Nanobody edits against a Bro-N domain-containing protein from Geobacter metallireducens

Target: MSKRLSKDIAGKHVSPFEQIKRTNDAGSEFWSSRDFAQILDYADYRNFEQVVTKARTACFNSGQRIDDHFVDVTEMVDLGSGAKRQVKSVFLSRYACYLIVQNADPSKEIVALGQTYCRLPTA

Starting nanobody, numbered sequentially along the chain: QVQLVESGGGLVQTGGSLRLSCAASGRISGRYSIGWFRQAPGKEREFVSSIILGLGITFYANSVKGRFTISRDNAKNTVYLQMNSLKAEDTAVYYCAARRNDYGGSSDSDYYDYWGQGTQVTVSS

All structures and binding outcomes below came from computation, and none was measured.

Mutant 1. I52M/D102T/Y103P was made from the starting nanobody, the first parent sequence. Binder I52 had rested on target F91 and binder Y103 on target K88, while binder D102 grazed target D72, V73 and T74. Predicted binding was greatly reduced, and no reliable complex emerged. Proline removed an aromatic ring and may have constrained CDR3, but the three effects could not be separated.

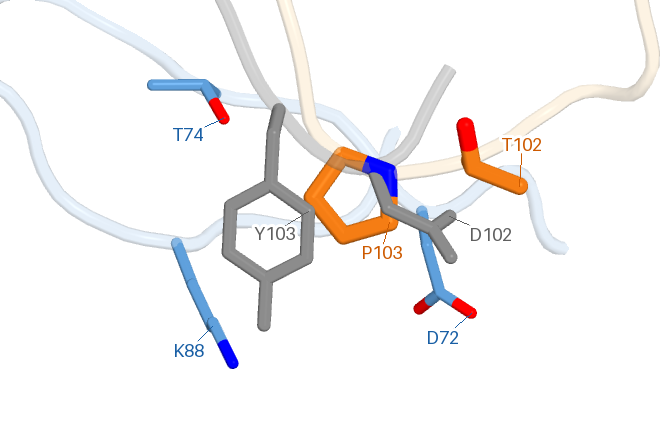
Y103P and D102T near target D72, T74 and K88, with old side chains gray, new ones orange and target residues blue. The close-ups each come from a single predicted structure, whose polar contacts are dashed; the description keeps to bonds found in a majority of the models.

Mutant 2. R31Y replaced a CDR1 arginine that lay against target D67 and formed a salt bridge with it. The result was a large predicted loss, with no dependable pose. Neutral tyrosine could not pair charges with the aspartate, which was the likely cost.

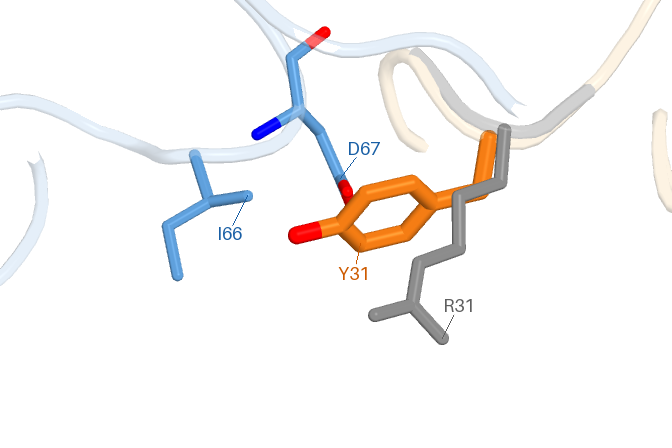
R31Y overlaid on the parent pose, beside target I66 and D67.

Mutant 3. S29Q/L55W/R99L edited all three binder loops. S29 had brushed target D67, and R99 had no stable contact. L55 sat against target V71, F91, L92 and S93, its backbone hydrogen-bonded to target N24. Predicted binding was improved, and this became the parent sequence. W55 kept the N24 bond, spread across target F30, H69, F70, V71, F91 and L92, and added a hydrogen bond to the target's D67 backbone. Q29 and L99 gained no contacts, so the broad indole ring was the likeliest contributor, though this mutant did not isolate it.

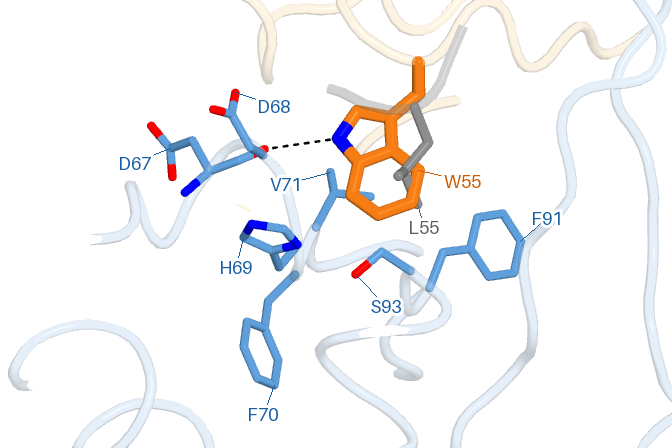
L55W among target D67, H69, F70, V71 and F91.

Mutant 4. W55E/I57V/F59V changed three hydrophobic CDR2 residues. W55 had covered the target patch around V71 and F91, I57 had leaned on target F30 and F91, and F59 also met F91. Predicted binding was sharply reduced, and the complex could not be modelled with confidence. A charge on a largely nonpolar patch, together with two smaller side chains, probably undid the packing.

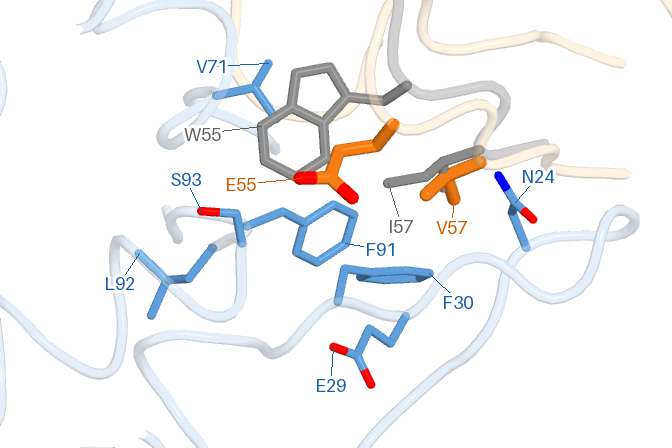
W55E and I57V overlaid on the parent pose, near target F30, V71 and F91.

Mutant 5. R31K/I57F/S107T altered the binder's salt bridge to target D67, its isoleucine on target F30 and F91, and a serine that skimmed target Q86. A large predicted loss followed, without a trustworthy pose. Lysine kept the charge but lacked arginine's reach and forked tip, and phenylalanine may have crowded the target's rings. Neither explanation was tested alone.

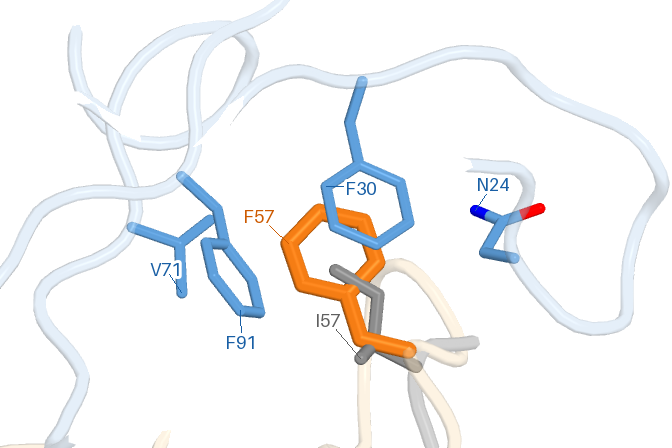
I57F beside target N24, F30, V71 and F91.

Mutant 6. Y103N replaced the CDR3 tyrosine that lay against target K88. Predicted binding was reduced. N103 formed hydrogen bonds with target T74 and K88, but these apparently did not make up for a broad ring resting on the lysine.

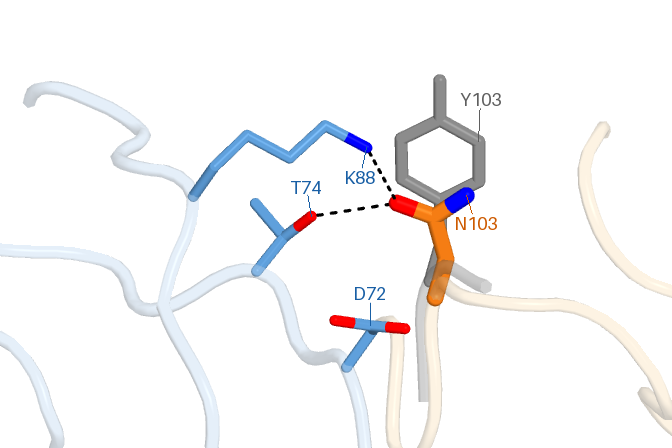
Y103N near target D72, T74 and K88.

Mutant 7. I52V/W55A/F59L shrank three CDR2 side chains. In the parent sequence, I52 only brushed target V71 and V73, W55 spanned the hydrophobic patch, and F59 contacted target F91. The predicted loss was large, and no credible pose remained. All three stayed nonpolar, which suggested that CDR2 needed size and shape as well as hydrophobicity.

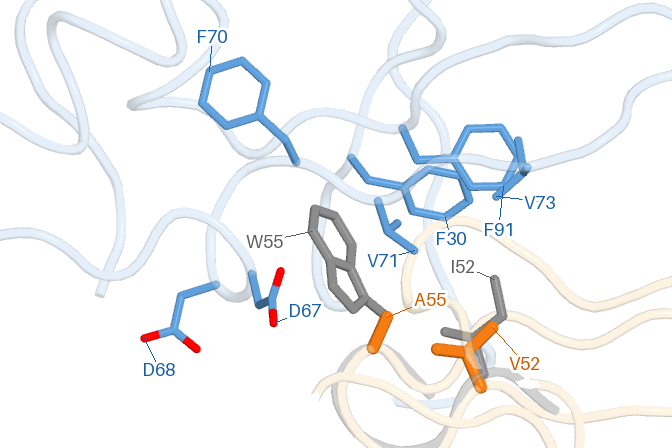
W55A and I52V overlaid on the parent pose, near target F30, F70, V71, V73 and F91.

Mutant 8. R31I put a branched hydrocarbon in place of the arginine paired with target D67. Predicted binding was greatly reduced, leaving the pose unresolved. As with tyrosine, the missing positive charge was the probable cause.

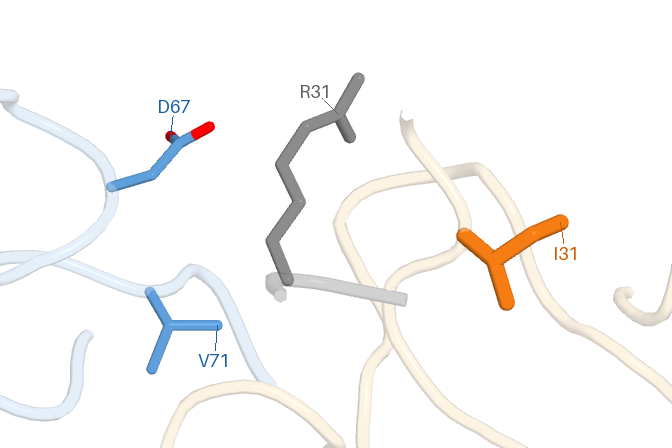
R31I overlaid on the parent pose, near target D67 and V71.

Mutant 9. G104N added a side chain to a CDR3 glycine that shared a backbone hydrogen bond with target D72. This gave a predicted gain and became the new parent sequence. N104 hydrogen-bonded to the backbone of target D72, nestled against V73 and made a backbone-to-backbone bond with T74. Binder I52 also settled onto target V71. The small amide side chain seemed to fasten the loop more fully along this target strand.

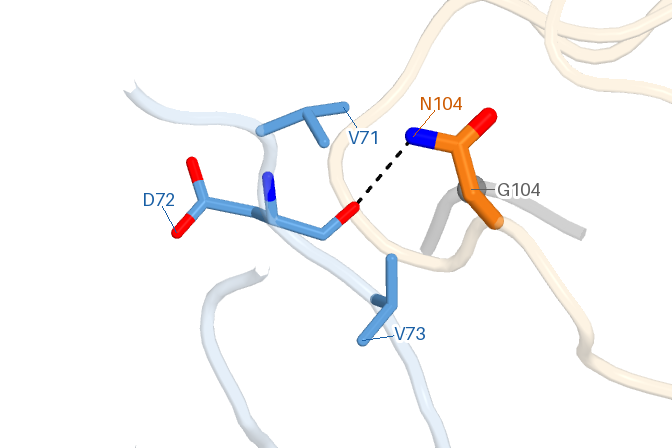
G104N alongside target V71, D72 and V73.

Mutant 10. D102E/G105D/S107L changed CDR3 around the new asparagine. Binder D102 had pressed against target D72 despite their like charges, while G105 and S107 lightly touched target T74 and Q86, respectively. Predicted binding was strongly reduced. E102 held no stable contact, and D105 and L107 only skimmed the surface. The binder lost the R31 salt bridge, Y103's contact with target K88 and N104's bond to the target D72 backbone. New contacts from binder G56 to target D25 and binder N101 to target V71 did not compensate. Extra negative charge near an acidic site may have shifted the binder, but no edit was isolated.

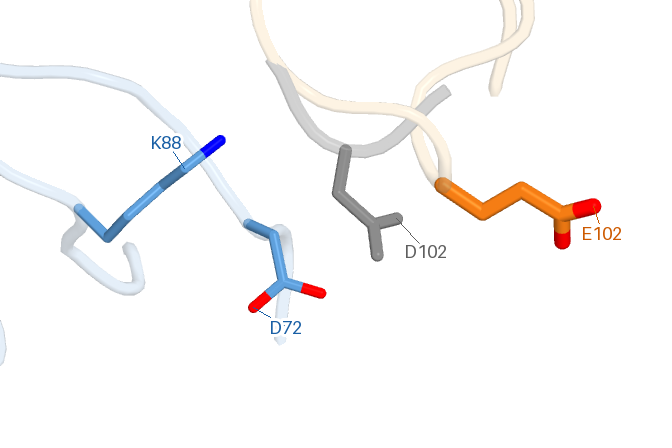
D102E near target D72 and K88.

Mutant 11. I57M exchanged the isoleucine on target F30 and F91 for an unbranched side chain. The outcome was a large predicted loss and an uncertain pose. Methionine was also hydrophobic, so isoleucine's compact, less flexible shape probably mattered against these two rings.

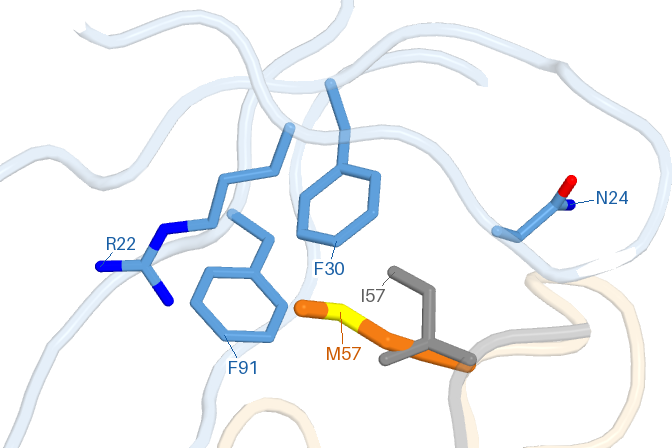
I57M overlaid on the parent pose, near target N24, F30 and F91.

Mutant 12. Y103I placed an aliphatic residue where tyrosine had met target K88. Predicted binding was heavily reduced, with no convincing complex. Neither polar asparagine nor nonpolar isoleucine had substituted for tyrosine, which pointed to a preference for its flat aromatic face beside the lysine.

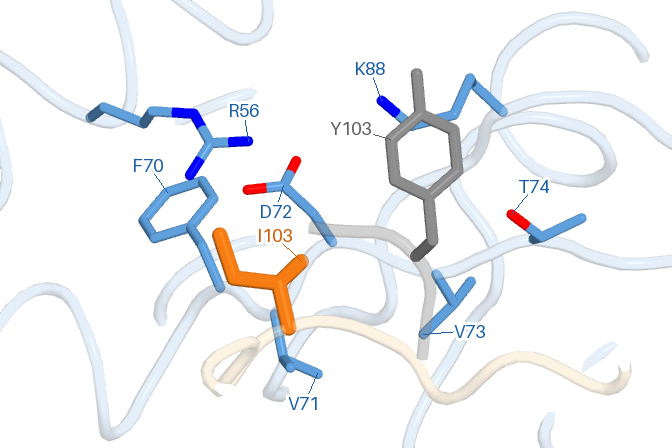
Y103I overlaid on the parent pose, near target D72, T74 and K88.

Mutant 13. R31Y/G105R/S107G combined an edit at the salt bridge to target D67 with two at binder positions that grazed target T74 and Q86. The predicted loss was large, and the pose was unreliable. R31Y alone had done as much in an earlier parent sequence, so little could be learned about the other two edits.

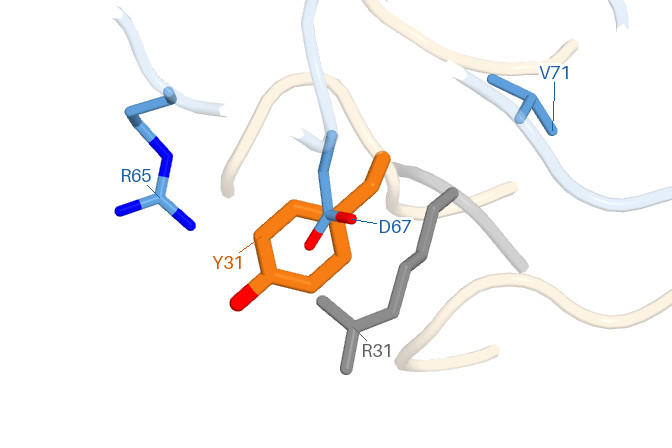
R31Y near target R65, D67 and V71.

Mutant 14. D102W/G105V/S106L introduced three larger hydrophobic residues into CDR3. D102 had sat against target D72, and G105 and S106 had made only glancing contact with target T74. Predicted binding was greatly reduced, and no pose could be trusted. The added bulk may have kept the loop from lying along the strand, although the earlier contacts did not single out a cause.

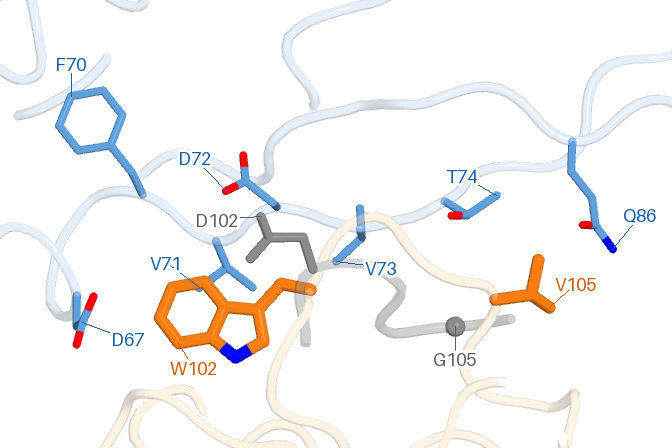
D102W and G105V near target D72, V73, T74 and Q86.

Mutant 15. W55L restored the starting residue at binder position 55. The tryptophan had touched target F30, D68, H69, F70, V71, F91 and L92, with hydrogen bonds to N24 and the D67 backbone. A large predicted loss resulted. Leucine kept the N24 bond but reached only target V71, F91, L92 and S93. Binder I52, G56 and T58 regained their starting contacts, while binder D102 stopped resting on target D72. This single edit isolated the value of tryptophan, probably its wider coverage and the hydrogen bond from its ring.

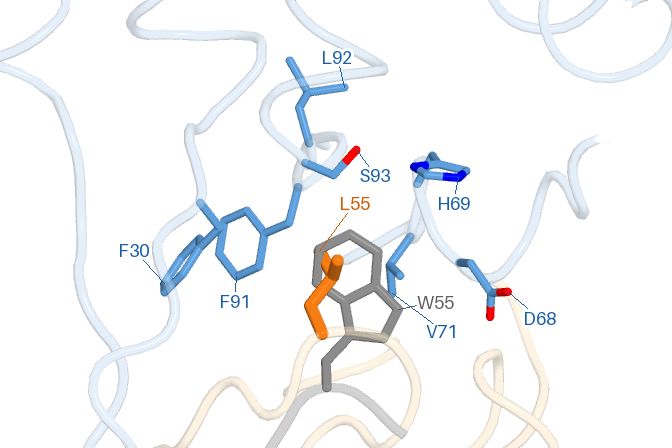
W55L among target F30, H69, V71, F91 and L92.

Mutant 16. R31G/D102E/N104P changed the binder residues that paired with target D67, lay against target D72 and bonded along target D72 to T74. Predicted binding was steeply reduced, with no dependable pose. Glycine could not form the salt bridge and proline had no backbone NH to donate, so either might have been responsible, and D102E could not be judged separately.

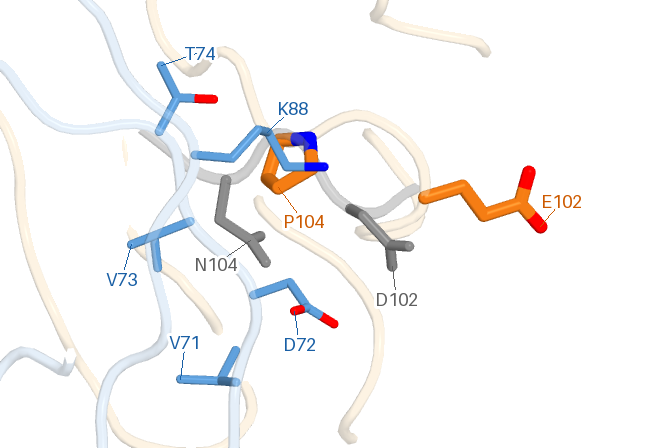
N104P and D102E overlaid on the parent pose, near target D72, V73, T74 and K88.

The best design was mutant 9, carrying S29Q/L55W/R99L/G104N. Its predicted binding was greatly improved over the start, and its interface was modelled with confidence.

Final sequence: QVQLVESGGGLVQTGGSLRLSCAASGRIQGRYSIGWFRQAPGKEREFVSSIILGWGITFYANSVKGRFTISRDNAKNTVYLQMNSLKAEDTAVYYCAALRNDYNGSSDSDYYDYWGQGTQVTVSS

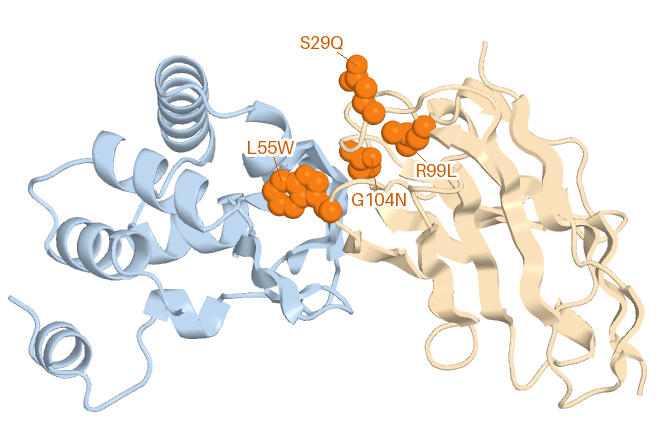
The whole final complex, with the target pale blue, the binder pale orange and side chains that differ from the start as orange spheres.

The predictions favored a binder that held the target in three places. In CDR1, they favored arginine at position 31, paired with target D67. In CDR2, they favored tryptophan at 55, covering the patch around target F70, V71, F91 and L92 and bonding to the D67 backbone, with branched isoleucine at 57 against target F30 and F91. In CDR3, they favored aromatic tyrosine at 103 on target K88 and asparagine at 104, hydrogen-bonded along the target strand from D72 to T74.

The predictions disfavored neutral residues at binder position 31, smaller side chains at 55, methionine at 57 and loss of the ring at 103. Proline, added bulk or extra negative charge in CDR3 also fared poorly, though only in combined edits. Binder D102 sat beside a like charge, yet no mutant that replaced it gave a predicted gain, and it was never edited alone.